The starting design was an antibody Fv against a flavin reductase from Actinoplanes, possibly a single domain of it.

Target: MDSATSAGAHRAVRPSWDCEDCAEPWPCPERKARLLSERPFDRLALLLFLSGFLTEAIDDFARHGVGTVPDLYNRFLGWALRVTSDS

Starting design: VH: EVQLQQSGVELVRAGSSVKMSCKASGYNVTLYPMNWVKQRPGQGLEWIGYNNPLIDVTTYNEKFKGKTTLTVDKSSNTAYMQLRSLTSEDSAVYFCARMAVSGYIYYFDYWGQGTTLTVSS VL: DIQMTQIPSSLSASLGDRVSISCRASQDISGYLNWYQQKPDGTIKLLIYFADSLESGVPSRFSGSGSGTDYSLTISNLEQEDIATYFCQQSYSLPWTFGGGTKLEIK

Predicted starting complex, target first:
């Protein structure tokens, strides 16, 4: 009913990197959709944005002894590289 | 802890090429974009471009496109800049600088000491 | 390209003084403005990022302010080690560009 209360910022909670609003691994589906919707669309800016957070996540997981989270590269960047490939 | 150690002074003839290095220590060079900046006396600082190894992207200031090639060697943790077809206008101090990225906020948090290039005719 | 105009190009001040350096962009850069210090030996370090965020390890006598097209770096309580050239840099749009620099000397 009240969609405004479900529209949260979808930010990552550190150091787990879960989405604060939906608890999915960040970037969550809603965050991905918003990033892909930004206009004008700038693939380089998007990839740079995600690469910065990947670096922070790598450091957070190493620092907090969470263990190696498999395939952080695919989680943060791989989806964007596939979805935005030159097609 | 984080340090960027650049190669030494270069003295080269006009028309030739030069390749200078920027060795990173204290972090993995692939995790941050490496930028290059030119400083001529009295001309301030000019951004040349960056290489972001994480996304395999190289971005150049249009002014330097065709003049420069930016690369990174992951195994030696070293970034390189090659300048070609050298002229006296290329005589300058060149800096490498690591770029921190936090969302859309970009800044150069660590800098190399600079490499002085002198191009003789 | 976004031109960055830095004023003054040089200034001379006394120990303990408070000085401000102005940086103006040719268009709105929405706070995407960084400040760097270049010491006389040529080494460069970051002071301020995103207009007013102080980098770790930088003394609190340095502060940044501004918005839109107009930004400033303020140095309070000048110390001998503050002898340097200061540069602003916009990171709003490519190519990133720098101000012409402000050379600070202490009498």
């Amino acid at each position: 009913m009240d969609s405004a209360t479900s529209a949260g910022a979808h930010r990552a909670v550190r150091p787990s990197w879960d989405c604060e609003d939906c608890a999915e691994p960040w970037p969550c589906p809603e965050r991905k959709a918003r990033l892909l919707s930004e206009r004008p669309f700038d693939r380089l800016a998007l990839l740079l944005f995600l690469s910065g957070f990947l670096t922070e996540a790598i450091d957070d997981f190493a620092r907090h002894g969470v263990g190696t989270v498999p395939d952080l590269y695919n989680r943060f960047l791989g989806w964007a590289l596939r979805v935005t490939s030159d097609s | 802890e984080v340090q960027l150690q650049q190669s030494g002074v270069e003295l080269v003839r006009a028309g030739s090429s030069v390749k200078m290095s920027c060795k990173a220590s204290g972090y993995n060079v692939t995790l941050y974009p490496m930028n290059w900046v030119k400083q001529r006396p009295g001309q301030g600082l000019e951004w040349i471009g960056y290489n972001n190894p994480l996304i395999d992207v190289t971005t150049y200031n249009e002014k330097f496109k065709g003049k420069t090639t930016l690369t990174v060697d992951k195994s030696s943790n070293t970034a390189y800049m090659q300048l070609r077809s050298l002229t006296s206008e290329d005589s300058a101090v060149y800096f490498c600088a690591r770029m921190a990225v936090s969302g859309y906020i970009y800044y150069f948090d660590y800098w190399g000491q600079g490499t002085t290039l002198t191009v003789s005719s | 390209d976004i031109q960055m105009t830095q004023i003054p190009s040089s200034l001379s001040a006394s120990l303990g003084d408070r000085v401000s350096i102005s940086c103006r962009a040719s268009q709105d850069i929405s706070g995407y403005l960084n400040w760097y210090q270049q010491k006389p030996d040529g080494t460069i370090k970051l002071l301020i990022y995103f207009a007013d965020s102080l980098e770790s390890g930088v003394p609190s006598r340095f502060s940044g302010s501004g918005s839109g097209t107009d930004y400033s770096l303020t140095i309070s309580n000048l110390e001998q080690e503050d002898i340097a050239t200061y540069f602003c840099q916009q990171s709003y749009s490519l190519p990133w560009t720098f101000g012409g620099g402000t050379k600070l000397e202490i009498k």

Residues are numbered sequentially along each chain. All structures and binding effects here were computed, and none was measured.

The heavy chain sat against a helical, largely hydrophobic patch. Its CDR-H1 met target Thr55, CDR-H2 covered target Leu44, Leu47, Ser51, Leu54, Tyr73 and Leu77, and CDR-H3 lay over target Ala45, Leu48, Phe49 and Gly52, with a hydrogen bond to Glu38.

## Trial 1

The edits were heavy Y50N/L54I/G103M. Heavy Tyr50 had grazed target Leu44 and Leu48, and heavy Gly103 target Phe49 and Phe53. Heavy Leu54 had packed against target Ser51, Leu54 and Tyr73, with a backbone hydrogen bond to Tyr73. Predicted binding was greatly reduced. No reliable pose emerged, and no single edit could be blamed.

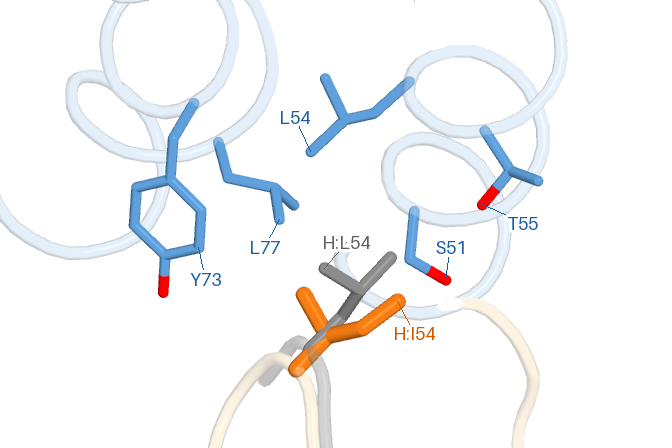
Heavy L54I overlaid on the earlier pose near target Ser51, Leu54 and Tyr73, with the old side chain gray, the new one orange and target residues blue. These views use one predicted model apiece and draw its polar contacts as dashes; some don't hold up in repeat predictions, and the text doesn't count them.

## Trial 2

Heavy Y106V replaced a ring resting on target Leu48. Predicted affinity was far lower, and the binder could not be placed with confidence. Valine was probably too short to cover that leucine.

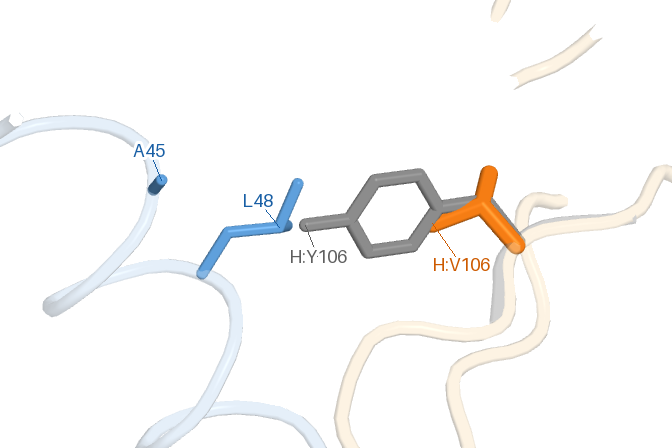
Heavy Y106V overlaid on the earlier pose, with target Ala45 and Leu48.

## Trial 3

Heavy Y50M/I55G changed the tyrosine skimming target Leu44 and Leu48 and an isoleucine packed against target Leu47 and Leu77. The pair was predicted to destabilize the complex severely. The pose was uncertain. Glycine plausibly left both Leu47 and Leu77 uncovered, though the methionine may also have contributed.

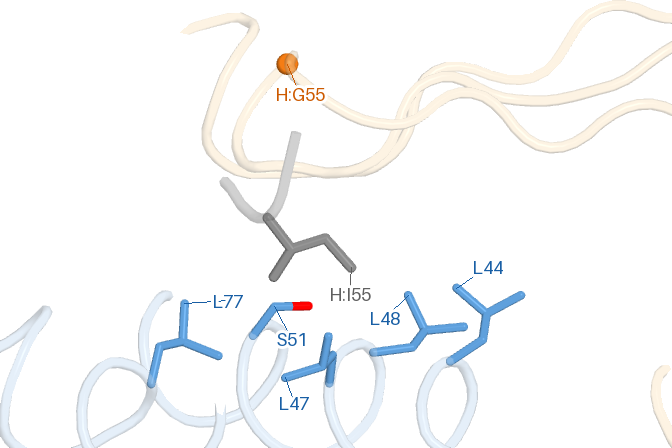
Heavy I55G overlaid on the earlier pose, with target Leu47 and Leu77.

## Trial 4

Heavy S102H replaced a serine that only just reached target Glu56. Predicted binding was improved, making this the best design so far. The histidine hydrogen-bonded to Glu56 and packed against target Phe53, while heavy Tyr104 gained packing on target Glu38. A polar ring probably suited a spot where an acid adjoined an aromatic residue.

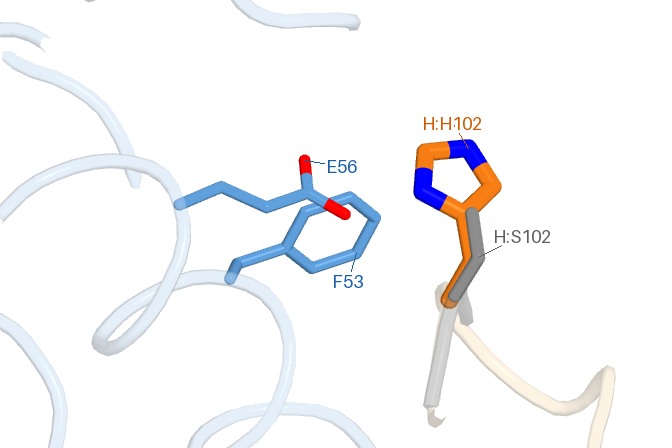
Heavy S102H with target Phe53 and Glu56.

## Trial 5

Heavy V101R/Y106E altered two residues covering target Leu48, the valine also lying against target Gly52. The edits were expected to reduce affinity sharply. No dependable pose was found, probably because burying charges against a hydrophobic surface is costly.

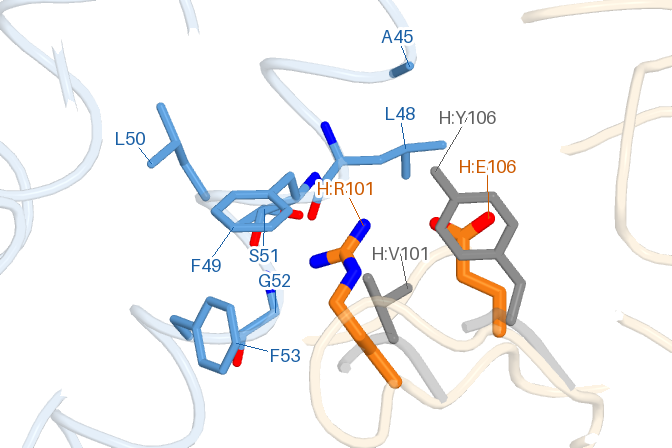
Heavy V101R/Y106E overlaid on the earlier pose, with target Leu48, Phe49 and Gly52.

## Trial 6

Heavy L31Y/G103R was combined with light L94F. Heavy Leu31 had met target Thr55 through packing and a backbone hydrogen bond, heavy Gly103 had brushed target Phe49 and Phe53, and light Leu94 had grazed target Leu44. Predicted affinity was much lower, with no trustworthy pose. All three side chains grew, so crowding was possible.

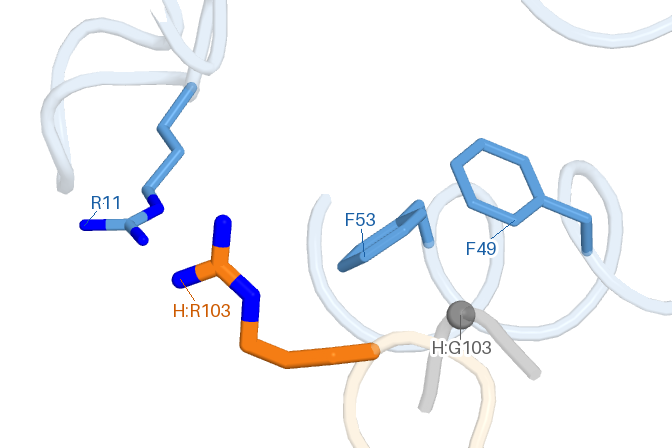
Heavy G103R overlaid on the earlier pose, with target Arg11, Phe49 and Phe53.

## Trial 7

Heavy Y106G removed the side chain lying on target Leu48. Predicted binding was heavily reduced, and the pose was unresolved. Together with the valine result, this suggested that the position needed a large side chain.

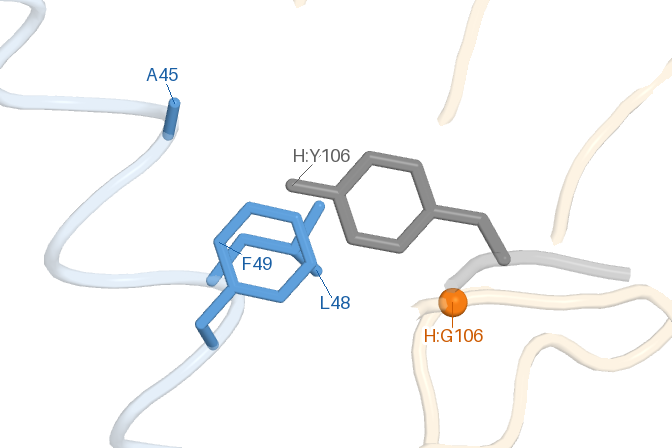
Heavy Y106G with target Ala45, Leu48 and Phe49.

## Trial 8

Heavy L54T/V101I changed the leucine touching target Ser51, Leu54 and Tyr73 and the valine on target Leu48 and Gly52. The pair was predicted to destabilize the complex. The placement was unreliable, but threonine may have offered too little hydrophobic surface, or isoleucine too much bulk.

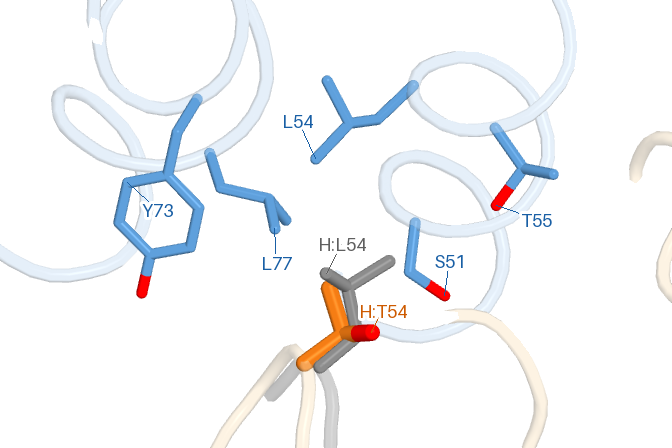
Heavy L54T with target Ser51, Leu54 and Tyr73.

## Trial 9

Heavy L54I, alone this time, changed the same contact with target Ser51, Leu54 and Tyr73. Predicted affinity was lower, and the pose was in doubt. Isoleucine matches leucine in size but branches nearer the backbone, so shape apparently mattered.

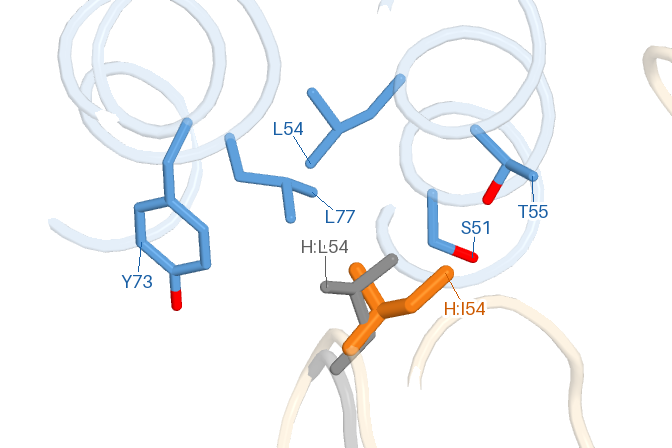
Heavy L54I with target Ser51, Leu54 and Tyr73.

## Trial 10

Heavy G103R replaced the glycine lying lightly against target Phe49 and Phe53. It was expected to reduce affinity greatly, and gave no credible pose. This edit alone could have accounted for trial 6. The loop may have needed glycine's small size or backbone freedom.

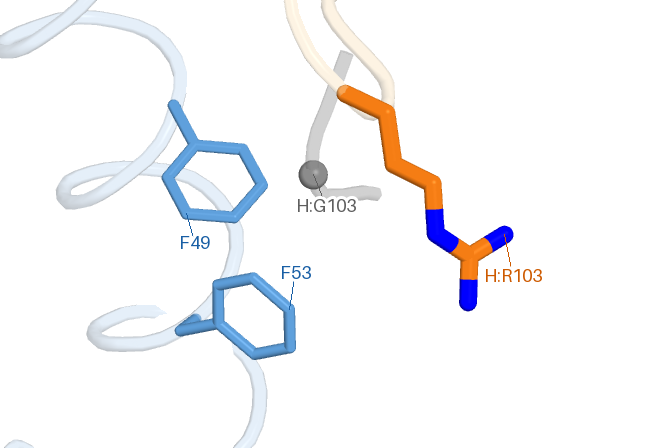
Heavy G103R with target Phe49 and Phe53.

## Trial 11

Heavy L31Y/Y32I/Y50W changed two residues packed on target Thr55 and the tyrosine near target Leu44 and Leu48. Predicted binding was strongly reduced. Without a reliable pose, the cause remained unclear.

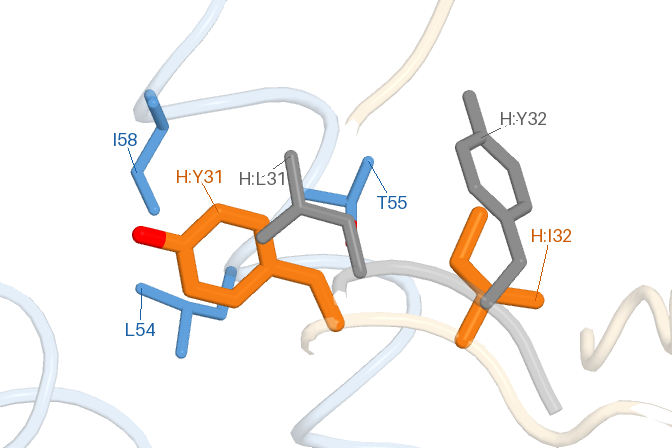
Heavy L31Y/Y32I with target Leu54, Thr55 and Ile58.

## Trial 12

Light L94V shortened a residue in marginal contact with target Leu44. Predicted binding was essentially unchanged, and the edit was not kept. Valine made no lasting target contact, suggesting that the original one had contributed little.

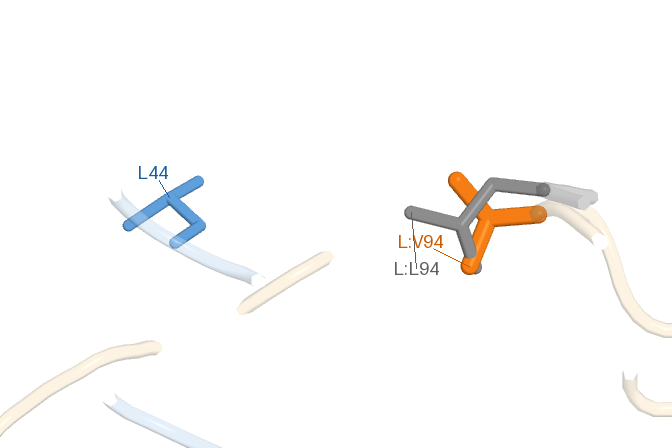
Light L94V with target Leu44.

## Trial 13

Heavy Y104M was paired with light L94I. The tyrosine had hydrogen-bonded to target Glu38 and packed against Glu38, Ala45 and Phe49, while the leucine had grazed target Leu44. Predicted affinity was lower. Methionine only brushed Phe49, and isoleucine made no steady contact. Given trial 12, losing the tyrosine's interactions was the likelier cause.

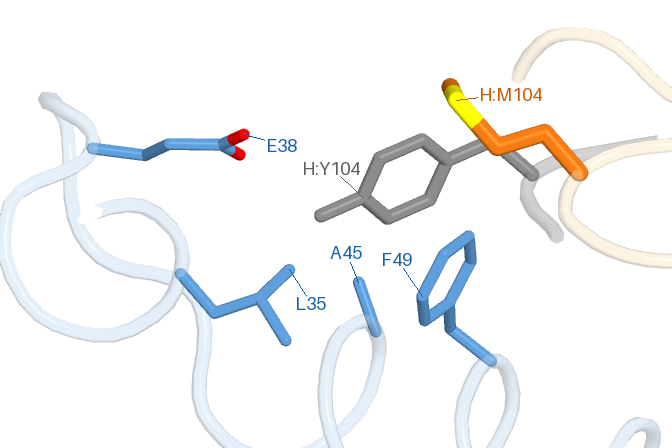
Heavy Y104M with target Glu38, Ala45 and Phe49.

## Trial 14

The edits were heavy N52H/D56G/Y104R. Heavy Asn52 had skimmed target Leu48 and Ser51, heavy Asp56 had no steady contact, and heavy Tyr104 had engaged target Glu38, Ala45 and Phe49. The set was predicted to stabilize the complex and became the best design so far.

Heavy His52 hydrogen-bonded to target Ser51, heavy Arg104 formed a salt bridge with target Glu38, and heavy Gly56 stayed out of contact. Heavy Leu54 gained packing on target Leu77, while heavy His102 lost its packing on target Phe53. The new polar pairings plausibly helped, although no edit was tested alone.

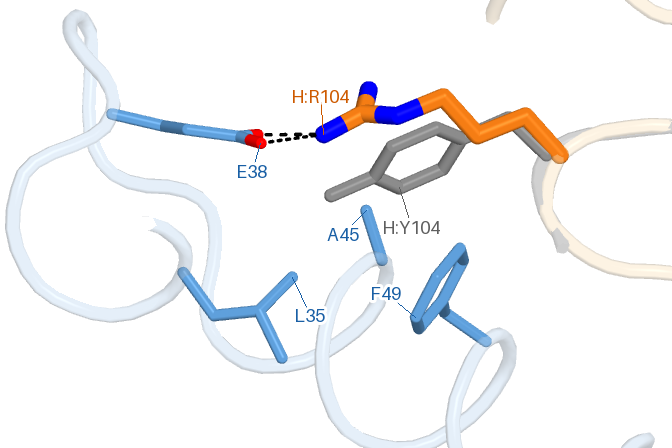
Heavy Y104R with target Glu38, Ala45 and Phe49.

## Trial 15

Light E55Q/W96Y changed two residues with no steady target contact. The pair was expected to enhance affinity and was carried forward in the best design so far. Neither new residue engaged the target, and heavy Leu54 lost its backbone hydrogen bond to target Tyr73. The contacts did not explain the gain.

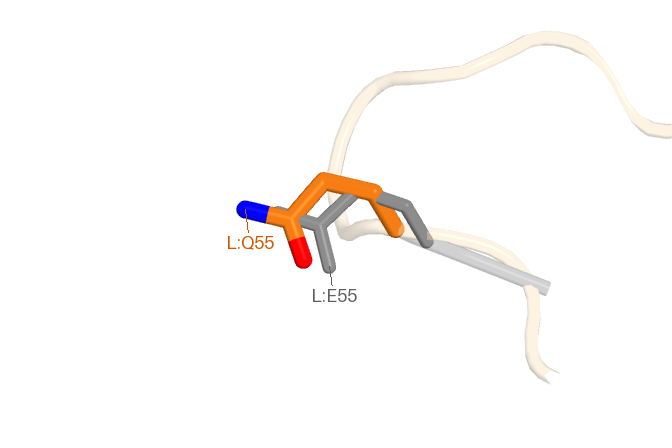
Light E55Q, with no target residue close enough to be drawn.

## Trial 16

Heavy A100M/H102R was combined with light G31K. Of the old residues, only heavy His102 engaged the target, bonding to Glu56 and once again packing on Phe53. Predicted affinity was about the same, and the edits were not kept. Heavy Arg102 merely grazed Glu56 and the other two made no steady contact. A new hydrogen bond from heavy Arg104 to the backbone of target Ala45 may have offset the loss.

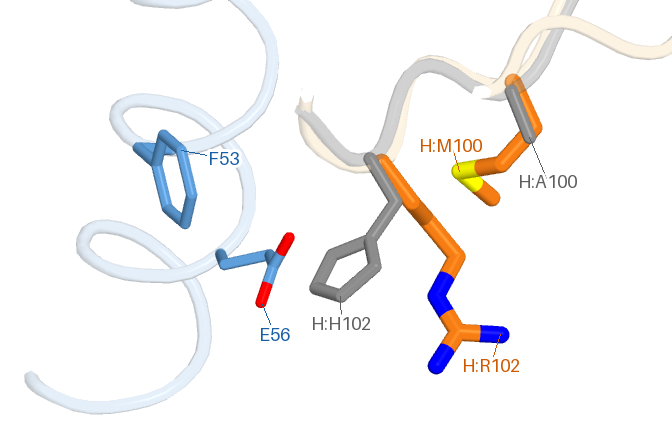
Heavy A100M/H102R with target Phe53 and Glu56.

## Trial 17

Heavy L54G/I55S/G103P changed the two residues covering target Leu47, Ser51, Leu54, Tyr73 and Leu77, and the glycine beside target Phe49 and Phe53. Predicted binding was drastically reduced, leaving no convincing pose. Lost hydrophobic packing and a loop stiffened by proline were both possible causes.

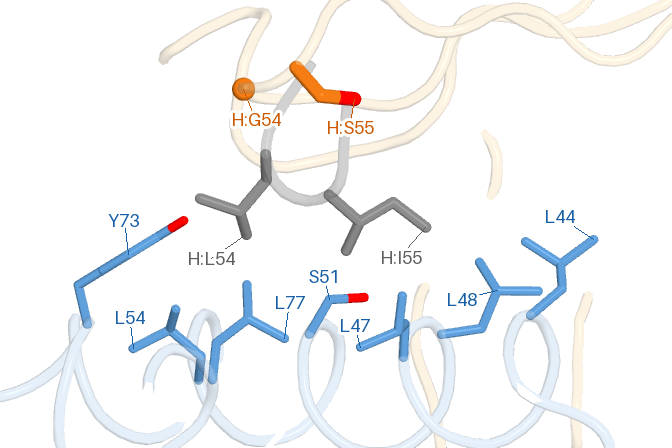
Heavy L54G/I55S overlaid on the earlier pose, with target Leu47, Leu54, Tyr73 and Leu77.

## Trial 18

Heavy L54F enlarged the residue packed against target Ser51, Leu54, Tyr73 and Leu77. Predicted affinity was lower. Phenylalanine kept target Leu54 and Tyr73, reached Ile58 and restored the backbone hydrogen bond to Tyr73, but gave up Ser51 and Leu77. The ring apparently fitted this hollow less well than leucine.

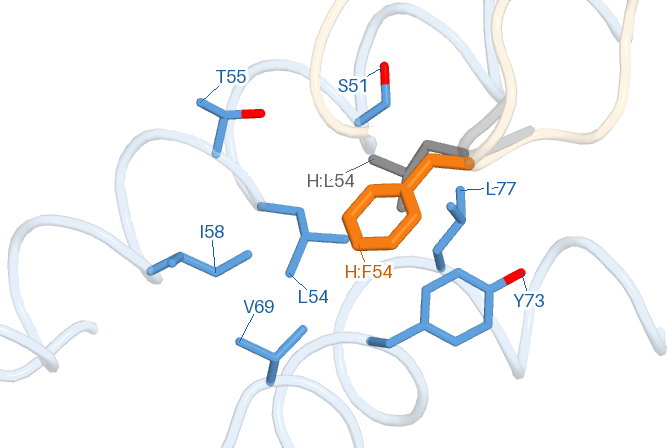
Heavy L54F with target Ser51, Leu54, Ile58, Tyr73 and Leu77.

## What the target favored

The best design overall came from trial 15 and carried heavy N52H/D56G/S102H/Y104R and light E55Q/W96Y. Its predicted binding was greatly improved over the start, with moderate confidence in the modelled interface.

Final design: VH: EVQLQQSGVELVRAGSSVKMSCKASGYNVTLYPMNWVKQRPGQGLEWIGYNHPLIGVTTYNEKFKGKTTLTVDKSSNTAYMQLRSLTSEDSAVYFCARMAVHGRIYYFDYWGQGTTLTVSS VL: DIQMTQIPSSLSASLGDRVSISCRASQDISGYLNWYQQKPDGTIKLLIYFADSLQSGVPSRFSGSGSGTDYSLTISNLEQEDIATYFCQQSYSLPYTFGGGTKLEIK

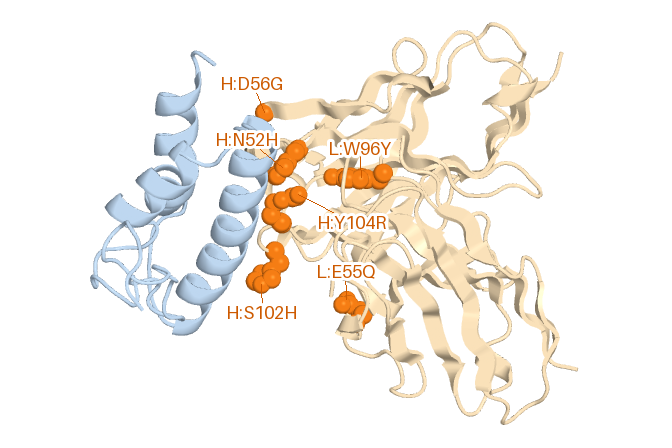
The final complex, with the target pale blue, the binder pale orange and side chains that differ from the start as orange spheres.

The predictions favored a closely fitted hydrophobic core on the heavy chain. Leu54 sat among target Ser51, Leu54, Tyr73 and Leu77, where both isoleucine and phenylalanine fared worse. Heavy Ile55 covered target Leu47 and Leu77, heavy Val57 met target Leu44, and heavy Val101 and the large ring of Tyr106 covered target Leu48.

Around that core, they favored hydrogen-bonding side chains: heavy His102 for target Glu56 and Phe53 and, on evidence from a combined trial, heavy His52 for target Ser51. Heavy Arg104 offered a partner for target Glu38, though that salt bridge was not among the final design's main contacts.

The predictions argued against shrinking heavy Tyr106, reshaping heavy Leu54 or giving up heavy Gly103. Less directly, they disfavored stripping heavy Ile55 or placing charges over target Leu48.